# Fitting a nanobody to the helices of a DUF3572 protein

How does a binder grip a surface with so few charged handles? This site on a DUF3572 domain-containing protein from a Hyphomicrobiales bacterium is mostly helical, with alanines and larger hydrophobic residues bordered by serines and glutamates. A nanobody must cover the greasy parts without stranding polar groups.

Nothing here has been made or tested, so structures and binding effects alike are predictions.

Target sequence: MKVVNRLKVPRTKSGLNFQEAETVGAAGFSFLASEPEYFSRFASITGIDLSDVAETAGTREFLGGVLEYLMNDESLLLSFCQNNNFQPASVRSAQLILSGNNSEH

Starting nanobody: QVQLQESGGGLVQAGGSLRLSCAASAAIPGFIFMGWYRQAPGKERAAAAAAIARNVTLAADSVKGRFTISRDNAKNTVYLQMNSLKPEDTAVYYCAADYFDNVIKRYWGQGTQVTVSS

Folding the sequences together gives this model.
């Protein structure tokens, strides 16, 4: 079923694979856990507690949520990117892959 | 493949202390998350305390200030120091760890019994 469509849909910027996206997500989690203040604010805003972290940390959904949180705080996102030598566009791509929104039509 | 082995459980009087150990077959610095879970009779397994990355520890409200998680990287061992123990702390205690190697994998120990008598 092909529709001739000359318009290109928006595409992700970096072409990250799932393992690379998981690496970015895990780095994001480690960054939030590097300071008690970072982690406490993350937990307060997202509403997660010890049980949520203990049950879901490391899942793609959790790591996607971590990156989404970082992307909603520009100052924190830039600090994360600088500390880990990522481009902000790569963080967006990783978040989309981890959340399952990596397809375009 | 990482294996975790708990030890240090036993019978102790209320108000006493125990130190649980969790020996890992691979280097601890590769873990993102290390946690101690407990399962009391008739209850679901629940997290008691966790260490996340380098500097963050979390504890369930019921054990806050009494339980401390720590690690000895030279021995690939994580500890749970349990002080001021109460009968309600009676449970099987499990060590778990999340290791990142291209994907995140969770490893579990076999469990060690802790019994706190009145």
């Amino acid at each position: 079923m092909k529709v001739v469509n000359r318009l290109k849909v928006p595409r992700t910027k970096s072409g990250l694979n799932f393992q690379e996206a998981e690496t970015v997500g895990a780095a994001g989690f480690s960054f939030l856990a590097s300071e008690p203040e970072y982690f406490s604010r993350f937990a307060s805003i997202t509403g997660i507690d010890l049980s949520d972290v203990a049950e879901t940390a490391g899942t793609r959904e959790f790591l996607g949520g971590v990156l989404e949180y970082l992307m909603n705080d520009e100052s924190l996102l830039l600090s994360f990117c600088q500390n880990n030598n990522f481009q902000p566009a790569s963080v967006r791509s990783a978040q989309l892959i981890l959340s399952g929104n990596n397809s375009e039509h | 493949q990482v294996q975790l082995q708990e030890s240090g459980g036993g019978l102790v009087q209320a108000g006493g202390s125990l130190r649980l150990s969790c020996a890992a077959s691979a280097a601890i610095p590769g873990f993102i998350f290390m946690g101690w879970y407990r399962q009391a009779p008739g209850k679901e397994r629940a997290a008691a305390a966790a260490a996340i990355a380098r500097n963050v520890t979390l504890a369930a409200d019921s054990v806050k200030g009494r339980f401390t998680i720590s690690r000895d990287n030279a021995k690939n061992t994580v500890y749970l120091q349990m002080n001021s123990l109460k009968p309600e702390d009676t449970a099987v205690y499990y060590c778990a760890a999340d290791y990142f190697d291209n994907v995140i994998k969770r490893y579990w120990g076999q469990g060690t019994q802790v019994t706190v008598s009145s």

Numbering runs sequentially along each chain, without an antibody scheme. All mutations are in the binder, and the starting nanobody is the first running best.

## P29F, F33A, R54P and V103T

Does this set help, hurt or do neither?

Prediction: It hurts badly, leaving no reliable pose. In CDR1, binder Phe33 rests against target Val53 and Ala54, a patch alanine probably cannot cover. The other replaced residues make little contact, though moving prolines could reshape the loops.

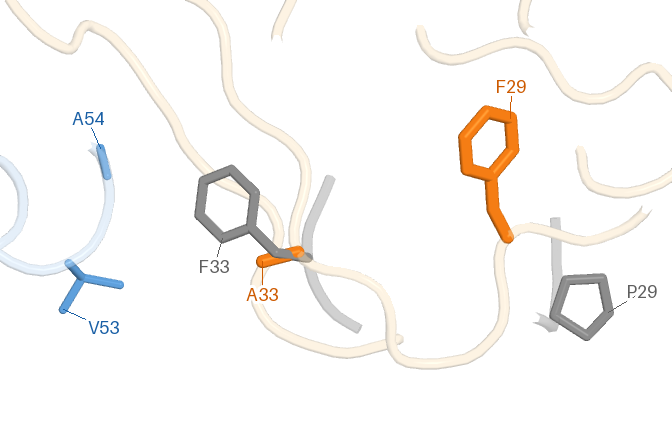
F33A and P29F near target Val53 and Ala54, with old side chains gray, new ones orange and target residues blue. In every panel, a dashed line is a polar contact in that particular model; the discussion ignores those that don't recur across predictions.

## D98H and I104V

How does this variant compare with the running best?

Prediction: It binds comparably and is not kept. Binder residue 98 in CDR3 only grazes the target as either aspartate or histidine. Nearby, the shorter Val104 keeps target Gly58 but loses Leu63, a trim that seems tolerable in this pairing.

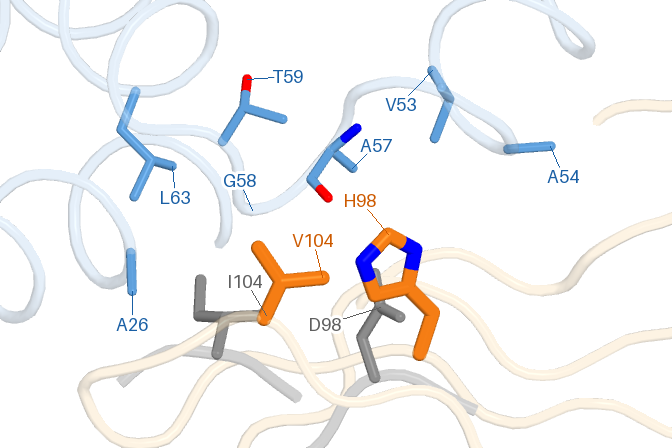
I104V and D98H with target Ala54, Ala57, Gly58 and Leu63.

## N55F and R106W

Is this pair an upgrade?

Prediction: No, it is a downgrade, with an uncertain pose. Binder Asn55 (CDR2) and Arg106 (CDR3) hydrogen-bond to the backbone of target Ser34 and Ala54, respectively. Bulky rings are probably poor substitutes for these polar groups.

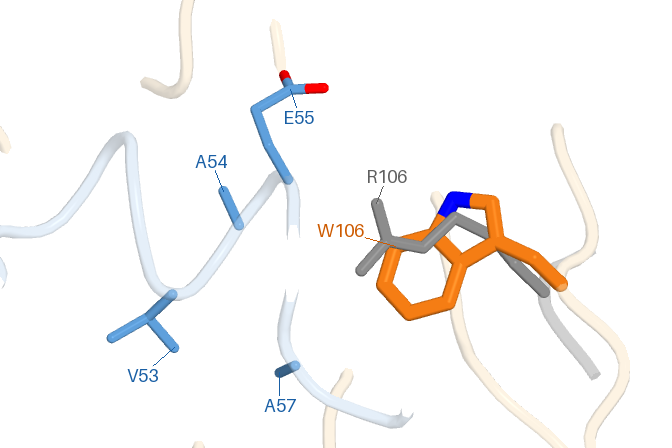
R106W laid onto the earlier pose, beside target Ala54 and Glu55.

## I52M, V56M, L58F and D98L

What is the binding outcome?

Prediction: A large improvement, giving a new running best. Binder Leu98 packs against target Phe29, Val53 and Ala54, hydrophobic company that plausibly suits it better than aspartate. In CDR2, Met52 and Met56 flank target Phe39, with Met56 reaching Pro36, while Phe58 keeps Leu50 but loses Phe39.

The pose also shifts: binder Arg54 gains a salt bridge to target Glu35, and Asn55 loses its backbone bond. No single mutation can take the credit.

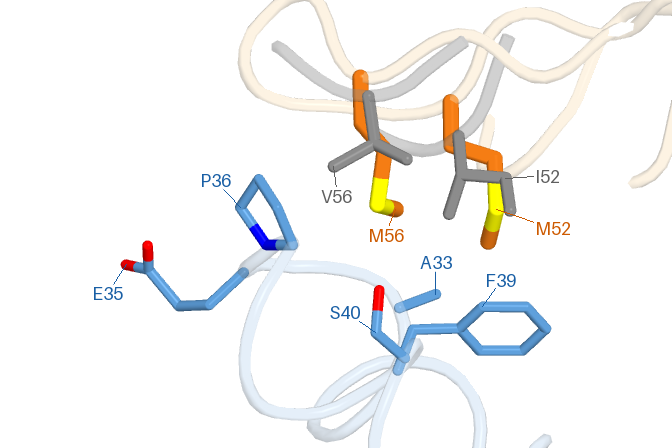
I52M and V56M near target Ala33, Pro36 and Phe39, with the old binder laid onto the new pose.

## I32G, L98G, F100L and R106K

Does this variant lose affinity?

Prediction: Yes, a great deal, and no convincing complex forms. The glycines remove binder side chains that cover target Phe29, while F100L takes a ring off target Ala26, Ala27 and Ser30. Lysine may also struggle to match arginine's bonds to the backbone of target Ala54, Glu55 and Ala57.

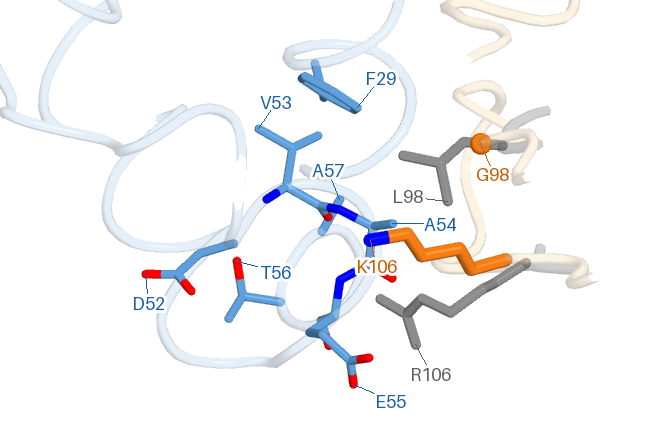
R106K and L98G laid onto the earlier pose, near target Phe29, Ala54 and Glu55.

## F33Y and R54N

Are these mutations helpful, harmful or neutral?

Prediction: Helpful, and both carry forward. Binder Asn54 gives up the salt bridge but hydrogen-bonds to the backbone of target Ala33 and nestles against Ala33, Glu35 and Pro36. That close fit may be worth more than the charge pair. Binder Tyr33 also moves, keeping target Val53 and exchanging Leu50 for Ala54.

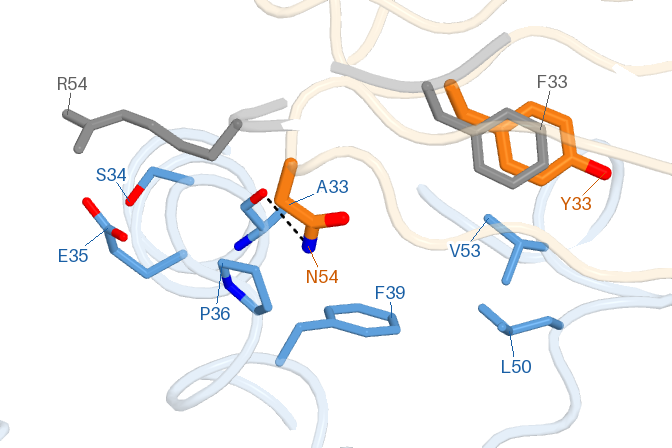
R54N and F33Y with target Ala33, Glu35, Pro36 and Val53.

## N54D and R106Y

How does this pair measure up to the running best?

Prediction: It binds far worse, with no dependable pose. Aspartate lacks the amide hydrogen donor of binder Asn54 and would bring negative charge near target Glu35. Tyrosine is also unlikely to reproduce arginine's bonds to target Ala54 and Ala57.

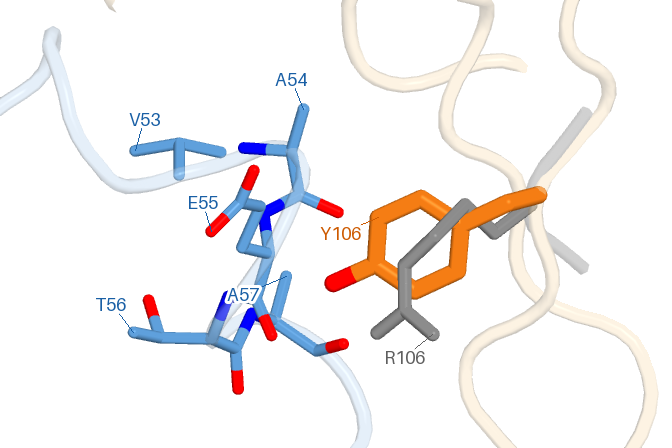
R106Y laid onto the earlier pose, beside target Ala54, Glu55 and Ala57.

## M52V and R106W

Do these mutations make an upgrade?

Prediction: No, a steep downgrade, and the docking is unclear. Valine may be too short to span target Ala33 and Phe39 as binder Met52 does. Tryptophan again displaces the backbone-binding arginine, so either could be responsible.

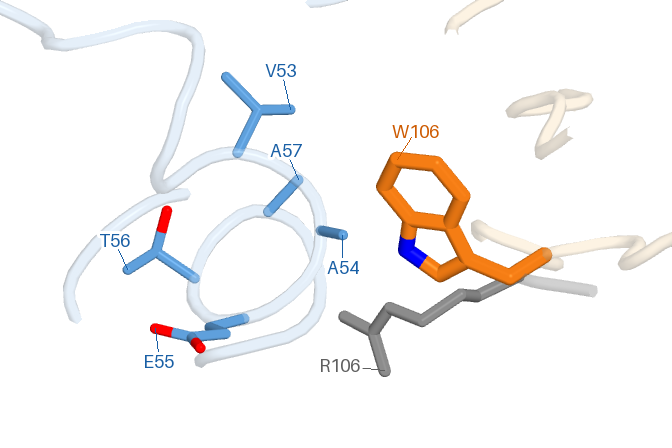
R106W near target Ala54, Glu55 and Ala57.

## I32R and R106G

What happens to binding?

Prediction: A large reduction, without a credible pose. Binder Ile32 in CDR1 lies on target Phe29 and Ser30, where a charged group could be awkward to bury. Glycine at binder position 106 has no side chain to reach the target backbone.

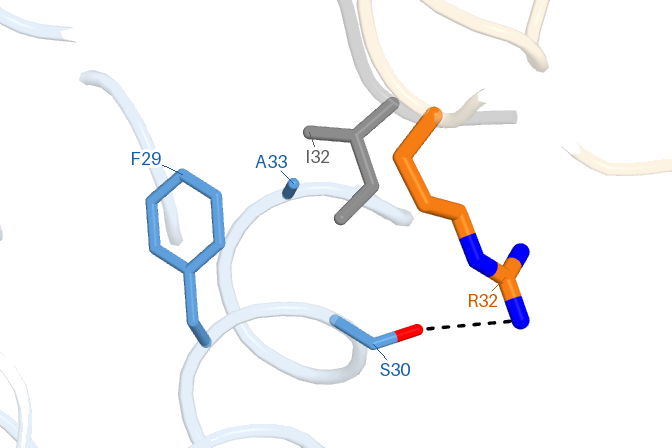
I32R beside target Phe29, Ser30 and Ala33.

## F100E and I104T

Does this pair cost affinity?

Prediction: Yes, heavily. Binder Glu100 gains a salt bridge to target Arg6 and a hydrogen bond to Ser30. However, binder Thr104 touches target Glu22 instead of Ala26, Phe29, Ala57 and Gly58, and Asn102 loses its backbone bond to target Thr23. The new polar contacts apparently cannot repay the lost hydrophobic cover.

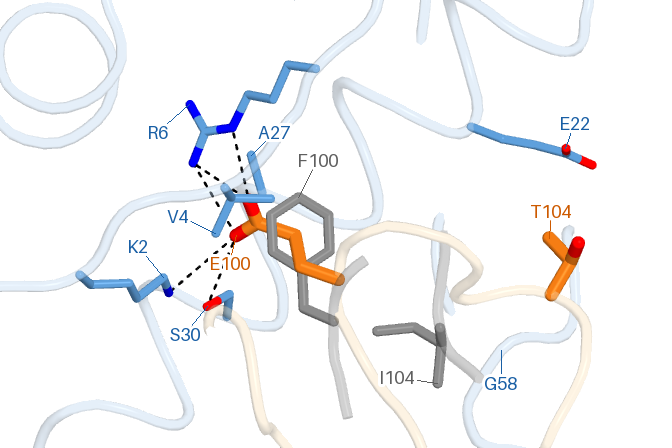
F100E and I104T with target Arg6, Glu22, Ser30 and Gly58.

## N54P and R106K

Do these help, hurt or leave binding unchanged?

Prediction: They hurt. Binder Pro54 touches only target Pro36 and cannot donate a hydrogen bond to Ala33. Binder Lys106 still bonds to target Ala54 but not Ala57, and Met52 slips off target Ala33. Both ends of the interface appear to loosen.

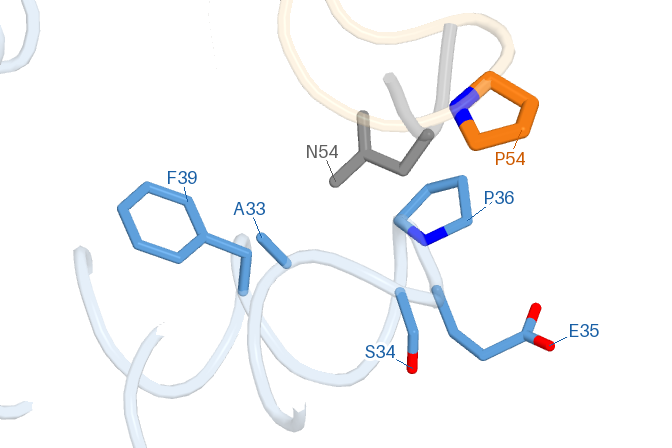
N54P beside target Ala33, Glu35 and Pro36.

## N54F and I104D

Where does this variant stand against the running best?

Prediction: It binds much worse, and its placement is unresolved. Phenylalanine removes the binder's amide beside target Ala33. Aspartate would put a charge against target Ala26 and Phe29, probably an expensive place to shed water.

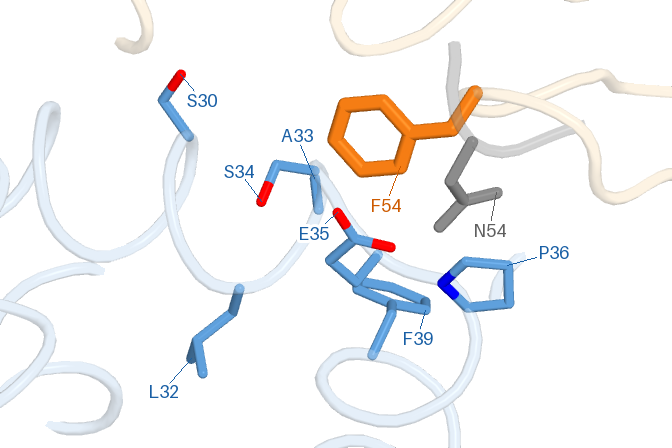
N54F laid onto the earlier pose, near target Ala33, Glu35 and Pro36.

## F58L and L98M

Is this variant a step up?

Prediction: Yes, it is an upgrade and becomes the running best. Restored binder Leu58 reaches both target Phe39 and Leu50, where phenylalanine touched Leu50 and Ser51. Framework Ala47 also regains target Leu50. Binder Met98 trades target Val53 and Ala54 for Ala57, which does not obviously explain a gain. Better packing around position 58 is plausible but not isolated.

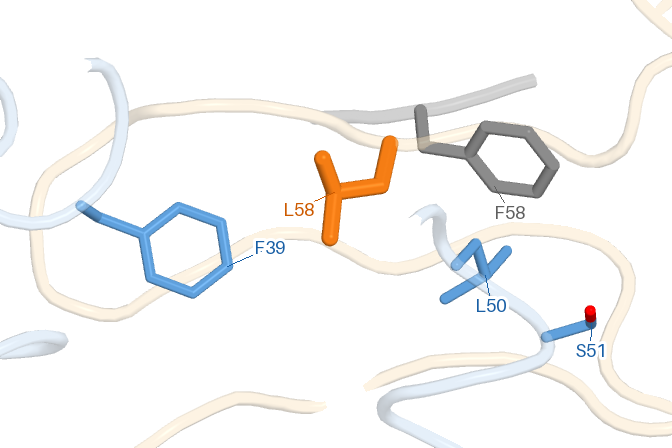
F58L with target Phe39, Leu50 and Ser51.

## M52A, N54Y, N102D and R106M

What do these mutations do to binding?

Prediction: They reduce it sharply, and no trustworthy pose emerges. Alanine shortens the binder's reach toward target Phe39, while N54Y and R106M remove side chains that bond to the target backbone. Binder Asn102 bonds to target Thr23 through its own backbone, so the effect of N102D is harder to read.

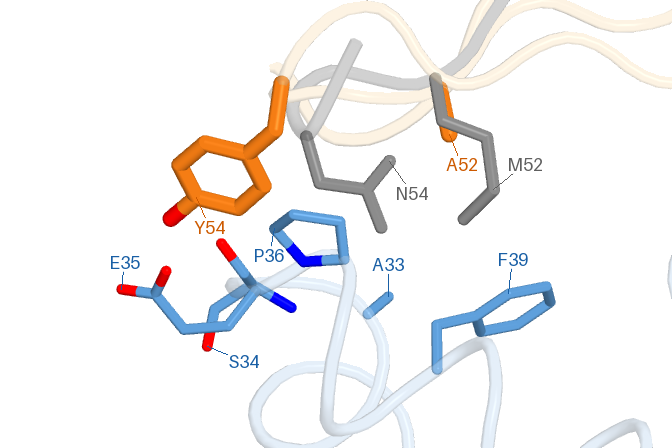
N54Y and M52A laid onto the earlier pose, near target Ala33, Pro36 and Phe39.

## N54P and I104G

Does affinity drop?

Prediction: Yes, steeply. Binder Pro54 touches target Ser34 and loses the bond to Ala33. Binder Gly104 merely brushes target Gly58, giving up isoleucine's cover of Ala26, Phe29 and Ala57. New contacts elsewhere, including binder Met52 on target Phe29, evidently fall short.

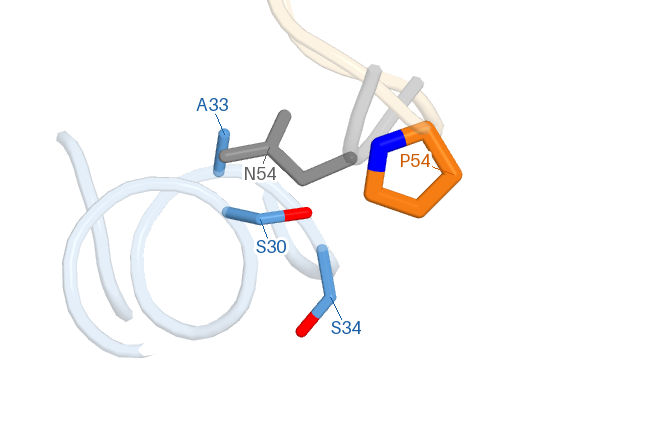
N54P near target Ser30, Ala33 and Ser34, with the old binder laid onto the new pose.

## I104R and R106S

Is the effect good, bad or neutral?

Prediction: Very bad, with no settled binding mode. Arginine brings length and charge to the nonpolar spot that binder Ile104 fills beside target Phe29. Serine is probably too short to inherit Arg106's bond to target Ala54.

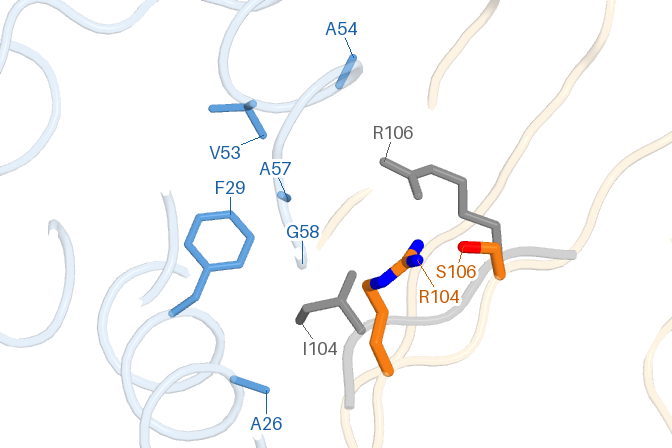
I104R and R106S laid onto the earlier pose, near target Ala26, Phe29 and Ala54.

## I32Q, F100L, V103E and R106D

How does this set compare with the running best?

Prediction: It binds far worse, and the pose is in doubt. The binder's hydrophobic cover around target Ser30 is thinned, Glu103 would face target Glu22, and Asp106 cannot donate to a backbone carbonyl. Any of these could contribute.

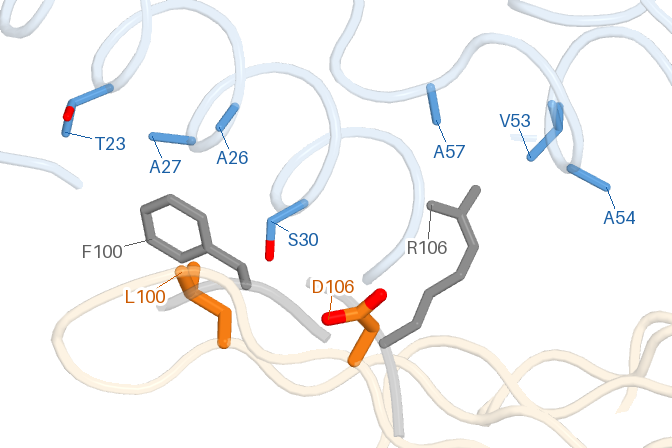
F100L and R106D laid onto the earlier pose, near target Ala26, Ala27, Ser30 and Ala54.

## L58V and R106I

Is this an upgrade over the running best?

Prediction: No, a downgrade. Binder Val58 keeps target Leu50 but no longer reaches Phe39. Binder Ile106 touches target Ala54 without hydrogen-bonding to it. Binder Met98 picks up target Phe29 and Val53, apparently too little to compensate.

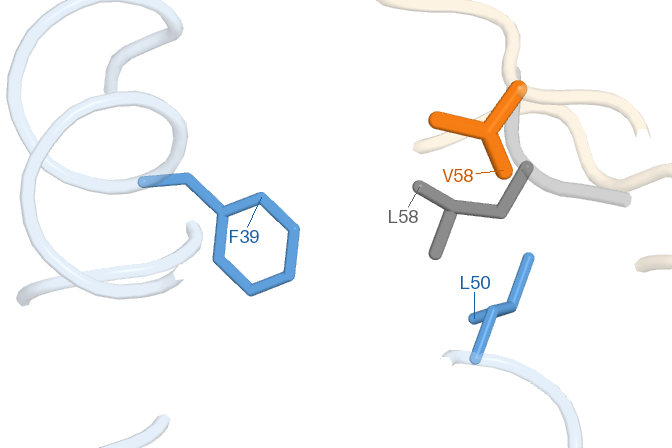
L58V beside target Phe39 and Leu50.

## N54V and I104R

What is the outcome for binding?

Prediction: A major reduction, with no well-defined complex. Valine's side chain cannot bond to target Ala33, and arginine again replaces the binder's hydrophobic contact with target Ala26 and Phe29. Both are plausible costs.

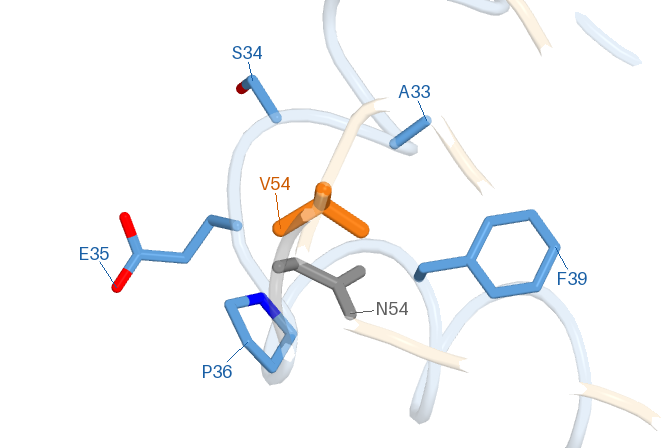
N54V near target Ala33, Glu35 and Pro36.

## The overall best design

The variant that adds F58L and L98M finishes on top. It differs from the start by F33Y, I52M, R54N, V56M and D98M, and is predicted to bind far better, with a confidently modelled interface.

Final nanobody: QVQLQESGGGLVQAGGSLRLSCAASAAIPGFIYMGWYRQAPGKERAAAAAAMANNMTLAADSVKGRFTISRDNAKNTVYLQMNSLKPEDTAVYYCAAMYFDNVIKRYWGQGTQVTVSS

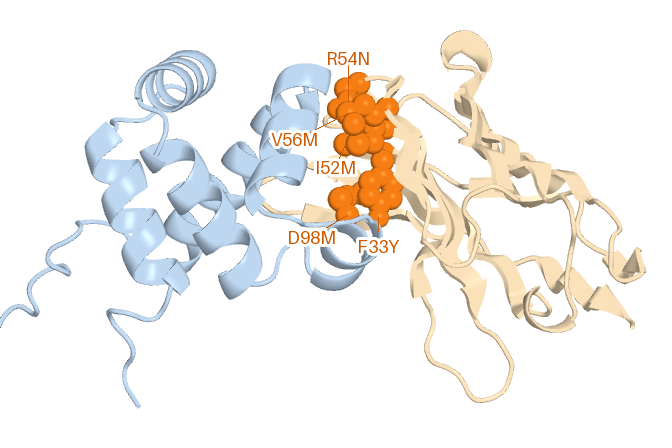
The whole final complex, with the target pale blue, the binder pale orange and side chains that differ from the start as orange spheres.

## What this target wants

The predictions favor broad hydrophobic cover. In CDR2, flexible Met52 and Met56 surround target Phe39, and Leu58 links it to Leu50, which neither valine nor phenylalanine does. Binder Ile32, Phe100 and Ile104 cover the helix from target Ala26 to Ser30. The best designs have leucine or methionine at binder position 98 and an aromatic at 33, although Tyr33 makes no steady contact in the final model.

The favored hydrogen bonds go to the target backbone: binder Asn54 to Ala33, Arg106 and framework Tyr37 to Ala54, and the backbones of binder Asn102 and Ala47 to Thr23 and Glu55. Every variant that replaces Asn54 or Arg106 fares worse, though always with other mutations present.

The models argue against removing those donors, stripping hydrophobic positions down to glycine or alanine, or placing charges at binder positions 32, 100 and 104, even when a salt bridge comes with them.